The surface covered by this antibody Fv, on a carrier domain-containing protein from Clostridia, consisted of a helix with charged and nonpolar side chains, the loop following it, and a neighbouring patch of phenylalanines and threonines. Another helix contributed a leucine and an aspartate.

Target sequence: MGYQDDYVMRTISDLVRAIARLVLGKSDIDYDLPEDEDKYTDLDRVYKRLKDLVDEGNINDAENLLTDELDTDSLDCLEMALTFYMYLNQLKDEELYTANYSREEIVDGINSVCAEYGISGFEHFVDTTMV

Starting Fv: VH: EVQLVQSGAEVKKPGSSVKVSCKASGYTSKWYIFSWVRQAPGQGLEWMGEILGVFGIAYYAQKFQGRVTITADESTSTAYMELSSLRSEDTAVYYCARDDDLDVAFGYWGQGTLVTVSS VL: NFMLTQPHSVSESPGKTVTISCTRSSGSSDSYEFQWYQQRPGSAPTTVIYRTSDRPSGVPDRFSGSIDSSSNSASLTISGLKTEDEADYYCQSSARGPIQLVFGGGTKLTVL

Folding the sequences together gives this model.
Amino acid sequence: MGYQDDYVMRTISDLVRAIARLVLGKSDIDYDLPEDEDKYTDLDRVYKRLKDLVDEGNINDAENLLTDELDTDSLDCLEMALTFYMYLNQLKDEELYTANYSREEIVDGINSVCAEYGISGFEHFVDTTMV
Amino acid sequence: EVQLVQSGAEVKKPGSSVKVSCKASGYTSKWYIFSWVRQAPGQGLEWMGEILGVFGIAYYAQKFQGRVTITADESTSTAYMELSSLRSEDTAVYYCARDDDLDVAFGYWGQGTLVTVSS
Amino acid sequence: NFMLTQPHSVSESPGKTVTISCTRSSGSSDSYEFQWYQQRPGSAPTTVIYRTSDRPSGVPDRFSGSIDSSSNSASLTISGLKTEDEADYYCQSSARGPIQLVFGGGTKLTVL
């Protein structure tokens, strides 16, 4: 892992944790799928499909599905969306590139989701910390 | 380990403003939240607001919206809380608290600053 | 906004176990984190539980936190009570987006 890549990945993780703390009242996001698919909610089914699309190399399709499925009345949905971007952030730059995506688009995606929820102040989080 | 040291006690007249400082010393992280909590005599704890220091992203308790301003100065590791239009019911001990690395909520507390509002 | 309700006082003998409840007036307790603070007379508060059940470094494992969904409440449990545990205890939780932190009214623990 290159020095620059590790720093950017950590900064994105810190952005998500800051949103979780200041908006969700959590020390970190903690959403994940139940072990038992019989226990899936509608939100779980959306997230499972997002993960499947990412695992197939269809990251842009996954992000489009996320955008279509956002429920701005649900903060659980916001947490799921942040969890999705953290899943993308765990991928290497090569994996993102192969899927016609980039680490910069993770930041843009998080900011776009925040905008849908009326959350402001985080737009330059990564830029400010990269110095 | 972080230590928080607050400015000294103040006596204020109704209608004036007060600005309390909270300086962090020891290890300081890149990511920190300062919170302000007050306690009137014989009463419980009351949250006033918080700030993500480096970025100036602040949230305020609804009760204090419009009267309180929380700021942070990264170069001195100091947070400030300014409360305007003071009334006698604002008499309280004002505490700062700090959360480093976005990890332990209110992990460190200052010693408190008594603000007395009287004519 | 919502309220957090705690008993006014509790008492118990050294070596015994005490539980302090914190009931949330709205919003499911399963959906929100709870913190617990200890405040001795004349002192600033200190954090004894965060993220509902986690202990900061230095807090003994006889302090524990839990949720009771049926009563929409969190609980602080202190086992093996010591006289040094005599203090006021405050719970805290939040409303989300934008965040609003709320403290309970506090519980005076007496160790007799």
């Amino acid at each position: 892992m290159g020095y620059q890549d590790d720093y950017v990945m950590r900064t994105i993780s810190d952005l998500v944790r800051a949103i979780a703390r200041l908006v969700l009242g959590k020390s970190d996001i903690d959403y994940d799928l139940p072990e038992d698919e019989d226990k899936y909610t509608d939100l779980d089914r959306v997230y499972k499909r997002l993960k499947d699309l990412v695992d197939e190399g269809n990251i842009n399709d996954a992000e489009n599905l996320l955008t279509d499925e956002l429920d701005t009345d649900s903060l659980d949905c916001l947490e799921m969306a942040l969890t999705f971007y953290m899943y993308l952030n765990q991928l290497k730059d090569e994996e993102l590139y192969t899927a016609n995506y980039s680490r910069e688009e993770i930041v843009d995606g998080i900011n776009s989701v925040c905008a849908e929820y009326g959350i402001s102040g985080f737009e330059h989080f990564v830029d400010t910390t990269m110095v | 380990e972080v230590q928080l040291v607050q400015s000294g006690a103040e006596v204020k007249k109704p209608g004036s403003s007060v600005k309390v400082s909270c300086k962090a010393s020891g290890y300081t992280s890149k990511w920190y939240i300062f919170s302000w909590v007050r306690q009137a005599p014989g009463q419980g704890l009351e949250w006033m607001g918080e700030i993500l220091g480096v970025f100036g992203i602040a949230y305020y308790a609804q009760k204090f919206q419009g009267r309180v301003t929380i700021t942070a100065d990264e170069s001195t590791s100091t947070a400030y809380m300014e409360l305007s239009s003071l009334r006698s019911e604002d008499t309280a001990v004002y505490y700062c608290a700090r959360d480093d690395d976005l990890d332990v909520a209110f992990g460190y507390w200052g010693q408190g600053t008594l603000v007395t509002v009287s004519s | 906004n919502f309220m957090l309700t705690q008993p006014h006082s509790v008492s118990e003998s050294p070596g015994k176990t005490v539980t302090i409840s914190c009931t949330r007036s709205s919003g499911s307790s399963d959906s929100y984190e709870f913190q617990w603070y200890q405040q001795r007379p004349g002192s600033a508060p200190t954090t004894v539980i965060y993220r509902t059940s986690d202990r900061p470094s230095g807090v003994p494992d006889r302090f524990s936190g839990s949720i009771d969904s049926s009563s929409n409440s969190a609980s602080l449990t202190i086992s093996g009570l010591k006289t040094e545990d005599e203090a006021d205890y405050y719970c805290q939780s939040s409303a989300r987006g934008p965040i609003q932190l709320v403290f309970g009214g506090g519980t005076k623990l007496t160790v007799l």

All structures were computed, and effects on binding were estimated from their modelled interfaces rather than measured. Binder residues are marked HC (heavy chain) or LC (light chain), and unmarked residues belong to the target. Numbering is sequential along each chain.

Initially, HC Glu50 and HC Asp99 formed salt bridges with Arg21, CDR-H2 lay against Leu22 and the phenylalanine patch, and the LC met the loop from Gly25 to Ser27. Each variant was compared with its parent, the best design up to that point.

## Variant 1: HC Phe55

Leucine in place of HC Phe55, in CDR-H2, was predicted to strengthen binding. The ring had rested on Phe125, Thr128 and Thr129. Leucine kept the first two and exchanged Thr129 for Phe122, while HC Val54 gained contact with Thr128. The smaller side chain may have fitted better among the target's rings. This variant became the parent.

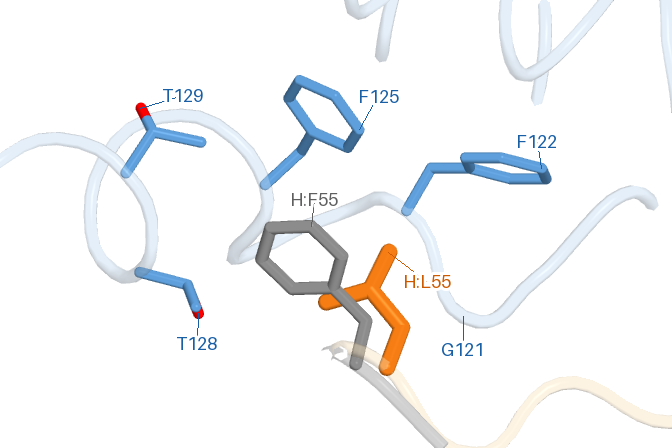
Leucine (orange) in place of HC Phe55 (gray), with target residues including Phe122, Phe125 and Thr128 in blue. Dashes in these pictures mark polar contacts in a single prediction; the description keeps to bonds found in a majority of the models.

## Variant 2: HC Ile33

Leucine in place of HC Ile33, in CDR-H1, left predicted binding about the same and was not kept. It retained the contact with Arg21 and added Leu22, but the salt bridge from HC Glu50 to Arg21 disappeared, perhaps offsetting that gain.

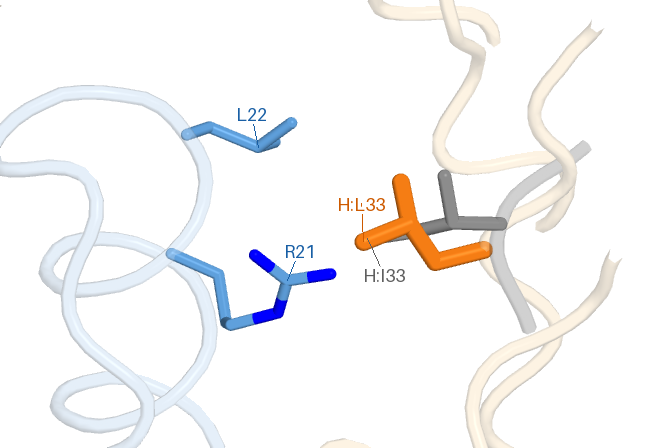
Leucine in place of HC Ile33, beside Arg21 and Leu22.

## Variant 3: HC Ile33

With valine in place of HC Ile33, predicted binding hardly changed, and the parent stood. Valine still lay against Arg21, suggesting that a shorter nonpolar side chain sufficed here.

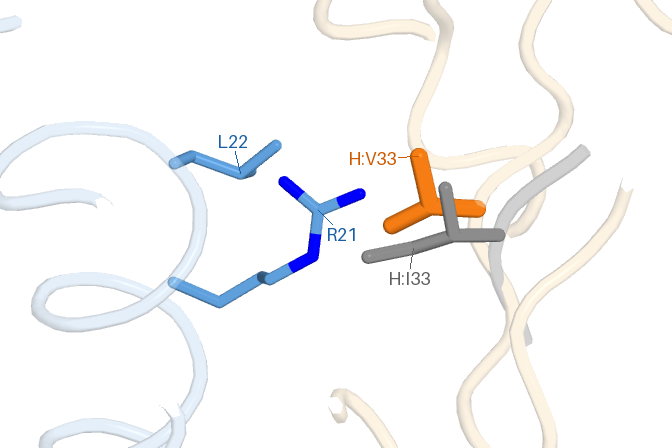
Valine in place of HC Ile33, with Arg21 and Leu22.

## Variant 4: HC Asp103

Threonine in place of HC Asp103, in CDR-H3, was predicted to be neutral and was set aside. Both residues hydrogen-bonded to Arg21 through their backbone, an interaction that needs no acidic side chain.

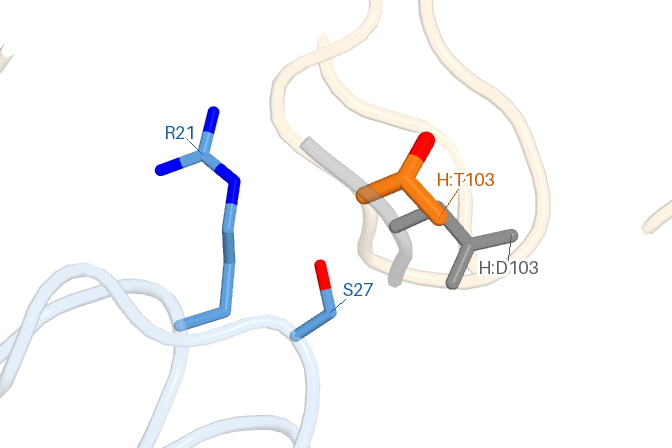
Threonine in place of HC Asp103, near Arg21 and Ser27.

## Variant 5: HC Ile57

Phenylalanine in place of HC Ile57, in CDR-H2, was predicted to weaken binding and was dropped. Isoleucine had touched Leu22, Gly121 and Phe122, whereas the bulkier ring reached only Gly121. Losing Phe122 was the likelier cause, since the Leu22 contact had also vanished in variants 3 and 4 without penalty.

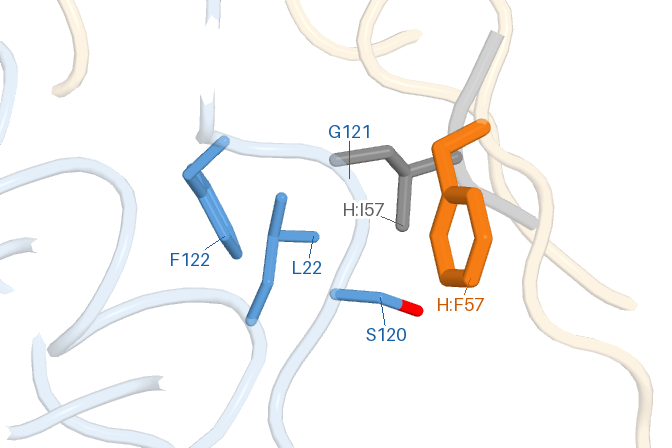
Phenylalanine in place of HC Ile57, with Leu22, Gly121 and Phe122.

## Variant 6: HC Phe106

Tyrosine in place of HC Phe106, in CDR-H3, made little difference to predicted binding. Phenylalanine had only grazed Arg21, and tyrosine made no consistent target contact, so the added hydroxyl apparently found no partner there. Phenylalanine stayed.

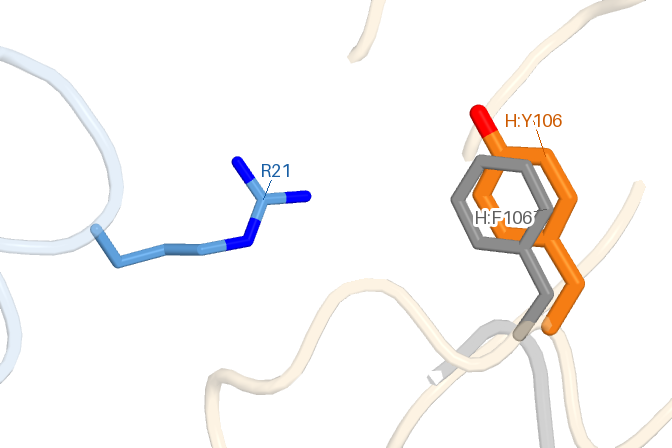
Tyrosine in place of HC Phe106, shown with Arg21.

## Variant 7: LC Arg96

Putting tyrosine in place of LC Arg96, in CDR-L3, was predicted to weaken binding. Arginine had contacted Leu24 and Leu75 and formed a salt bridge with Asp76, but tyrosine kept only Leu75. The lost interactions probably outweighed any relief from removing a positive charge near Lys26. Arginine was retained.

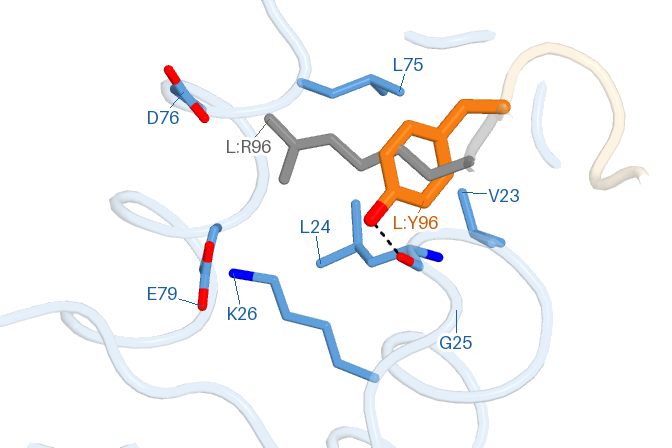
Tyrosine in place of LC Arg96, among Leu24, Lys26, Leu75 and Asp76.

## Variant 8: HC Ile33

Aspartate in place of HC Ile33 was predicted to weaken binding greatly and was discarded. Packing against Arg21 dwindled to a marginal touch, and HC Leu102 lost Ala18. Although opposite in charge to Arg21, aspartate formed no salt bridge. That arginine already had two acidic partners in the parent, so a third acid probably could not make up for the lost nonpolar support.

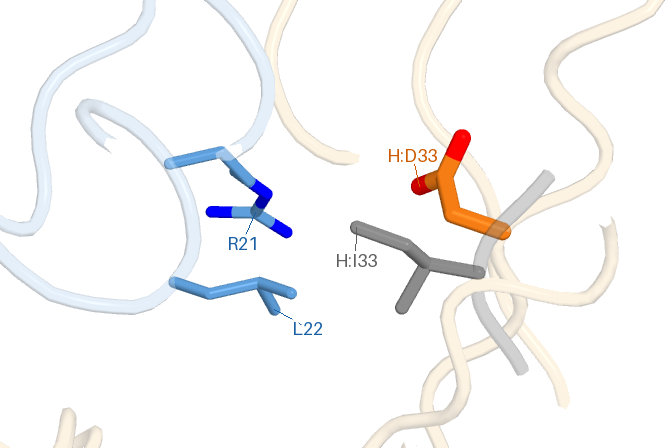
Aspartate in place of HC Ile33, next to Arg21 and Leu22.

## Variant 9: LC Ser31

Alanine in place of LC Ser31, in CDR-L1, had no appreciable predicted effect and was not adopted. Either residue only brushed Lys26, so the serine hydroxyl seemed to contribute little.

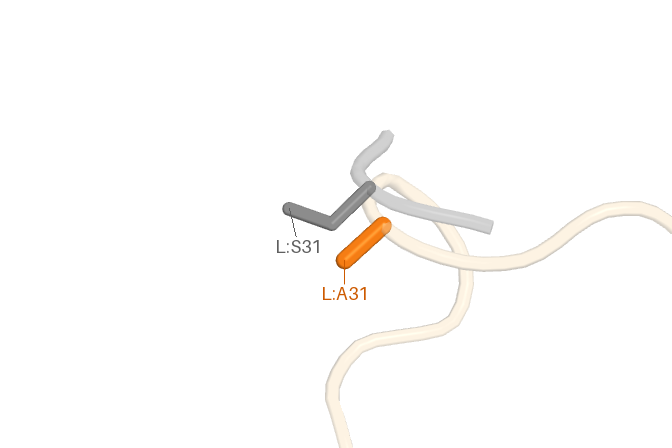
Alanine in place of LC Ser31, with no target residue near enough to draw.

## Variant 10: HC Trp31

Arginine in place of HC Trp31, in CDR-H1, was predicted to bind about as well as the parent, which was kept. Tryptophan had hydrogen-bonded to Asp14 and lain against it, Phe125 and Thr129. Arginine made a salt bridge with Asp14 but gave up the other two, plausibly an even trade of packing for charge pairing.

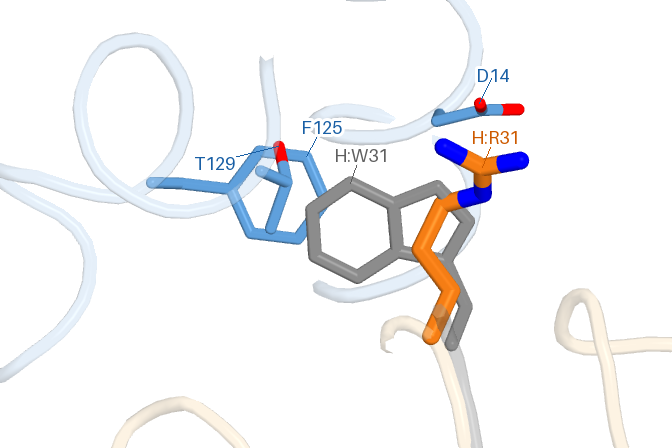
Arginine in place of HC Trp31, with Asp14, Phe125 and Thr129.

## Variant 11: LC Gly97

With asparagine in place of LC Gly97, in CDR-L3, predicted binding held level. Glycine's backbone hydrogen bond to Val23 was lost, and asparagine scarcely reached Leu75. A new hydrogen bond from LC Arg96 to the Leu24 backbone may have compensated. Glycine remained in the parent.

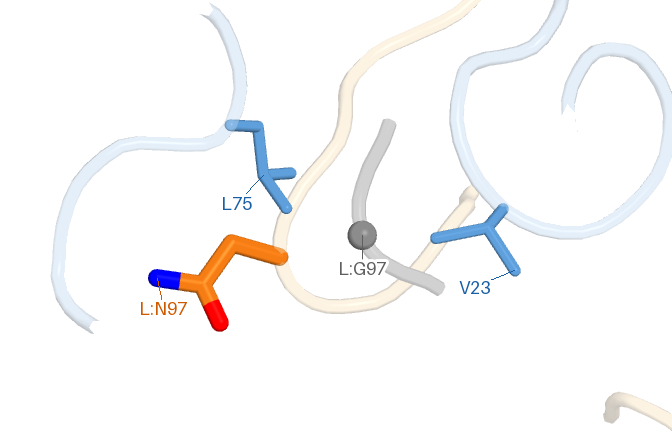
Asparagine in place of LC Gly97, near Val23 and Leu75.

## Variant 12: HC Asp101

Tyrosine in place of HC Asp101, in CDR-H3, was predicted neither to strengthen nor to weaken binding, and went no further. It preserved the backbone hydrogen bond to Arg17 and added packing against Arg17 and Ala18. The contacts did not make clear why this brought no benefit.

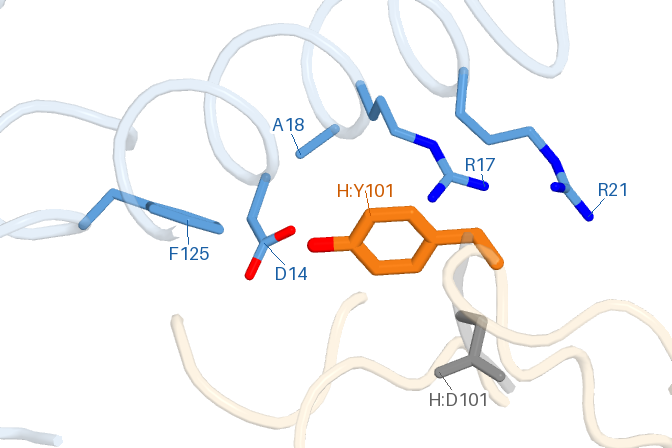
Tyrosine in place of HC Asp101, with Asp14, Arg17, Ala18 and Arg21.

## Variant 13: HC Asp103

Glutamate in place of HC Asp103 left predicted binding essentially unchanged and was not kept. The backbone bond to Arg21 persisted, and the longer side chain hydrogen-bonded to Ser27, while two LC contacts with Gly25 lapsed. As with threonine, side-chain identity appeared to matter little.

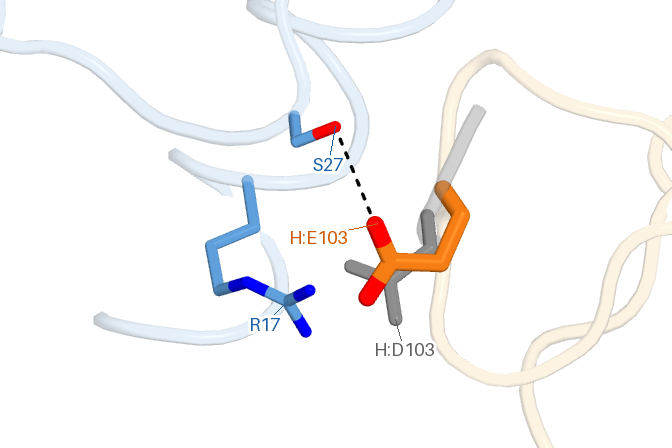
Glutamate in place of HC Asp103, with Arg17 and Ser27.

## Variant 14: HC Ile57

Leucine in place of HC Ile57 was predicted to strengthen binding. It lost Leu22 but, unlike phenylalanine, held both Gly121 and Phe122. No added contact explained the gain, though leucine's different branching may have suited this patch. The substitution joined HC Leu55 in the new parent.

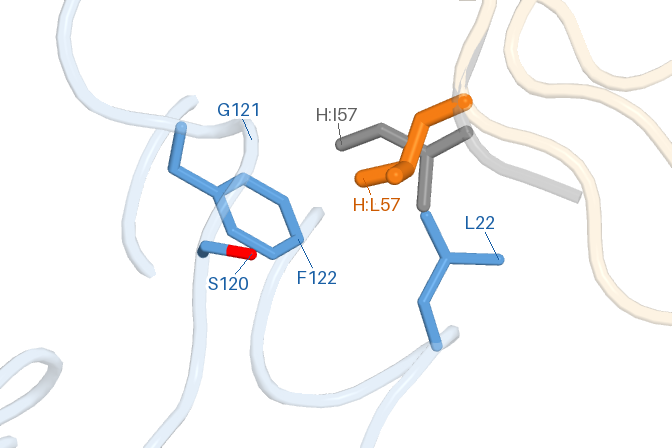
Leucine in place of HC Ile57, with Leu22, Gly121 and Phe122.

## Variant 15: HC Ile33

Aspartate in place of HC Ile33, now on the new parent, was again predicted to weaken binding sharply. Isoleucine's packing against Arg21 gave way to no stable target contact, and HC Trp31 lost its hydrogen bond to Asp14. The repeat supported a need for nonpolar character here, and isoleucine stayed.

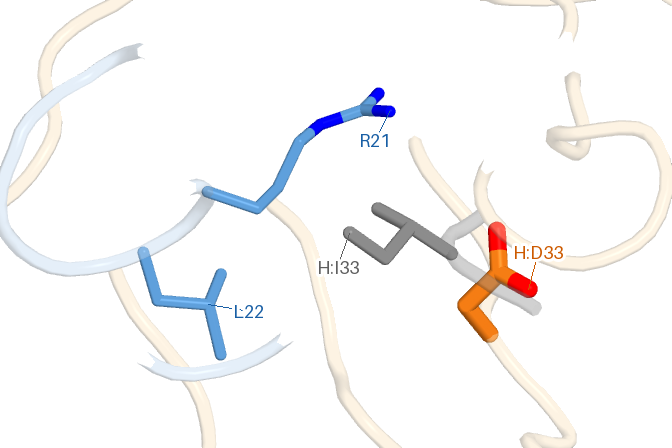
Aspartate in place of HC Ile33, shown with Arg21 and Leu22.

## Variant 16: HC Val104

Phenylalanine in place of HC Val104, in CDR-H3, was predicted to strengthen binding. Valine had made no lasting target contact in this parent, whereas the ring reached Arg21, Gly25, Lys26 and Ser27. HC Asp101 also gained a salt bridge with Arg17. The larger side chain probably filled space where the helix ran into the loop, and it was carried forward.

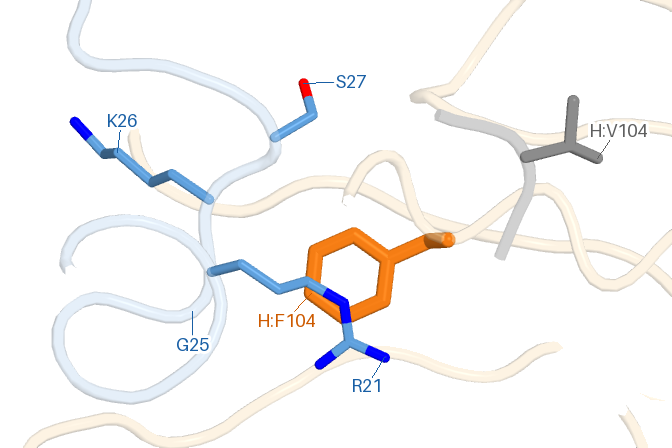
Phenylalanine in place of HC Val104, with the old binder overlaid on the new pose beside Arg21, Gly25, Lys26 and Ser27.

## Variant 17: HC Phe106

Lysine in place of HC Phe106 produced no clear shift in predicted binding and was not retained. A glancing contact with Arg21 was replaced by a positive charge near it. Any repulsion seemed small, consistent with a peripheral role for this position.

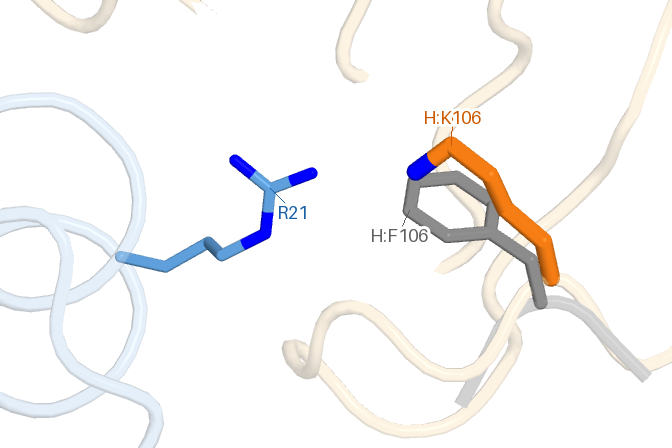
Lysine in place of HC Phe106, near Arg21.

## The final design and the target's preferences

Variant 16 was the best overall and was predicted to bind far more strongly than the start. It combined HC Leu55, HC Leu57 and HC Phe104.

Final Fv: VH: EVQLVQSGAEVKKPGSSVKVSCKASGYTSKWYIFSWVRQAPGQGLEWMGEILGVLGLAYYAQKFQGRVTITADESTSTAYMELSSLRSEDTAVYYCARDDDLDFAFGYWGQGTLVTVSS VL: NFMLTQPHSVSESPGKTVTISCTRSSGSSDSYEFQWYQQRPGSAPTTVIYRTSDRPSGVPDRFSGSIDSSSNSASLTISGLKTEDEADYYCQSSARGPIQLVFGGGTKLTVL

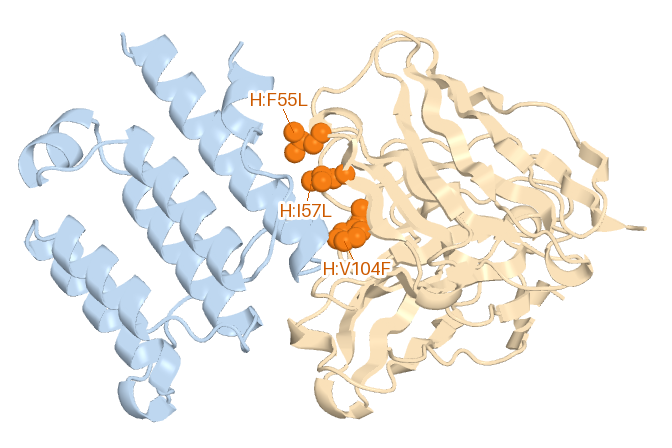
The final complex, with the target pale blue, the binder pale orange and the side chains differing from the start as orange spheres.

The predictions favored surrounding Arg21 with both charge and nonpolar packing: acids at HC 50 and 99, an aliphatic residue at HC 33 (isoleucine, leucine or valine), and phenylalanine at HC 104 extending over the adjoining loop. Around Phe122 they favored leucine at HC 55 and 57, and near Asp76 they preferred arginine to tyrosine at LC 96. Tryptophan or arginine served at HC 31, facing Asp14. HC Leu52, HC Tyr59 and LC Ile99 covered Leu22, although no alternatives were tested there.

The modelled results argued most strongly against aspartate at HC 33, and also against phenylalanine at HC 57. HC 101, 103 and 106 and LC 31 and 97 tolerated the substitutions tried, but an extra contact alone did not reliably strengthen predicted binding.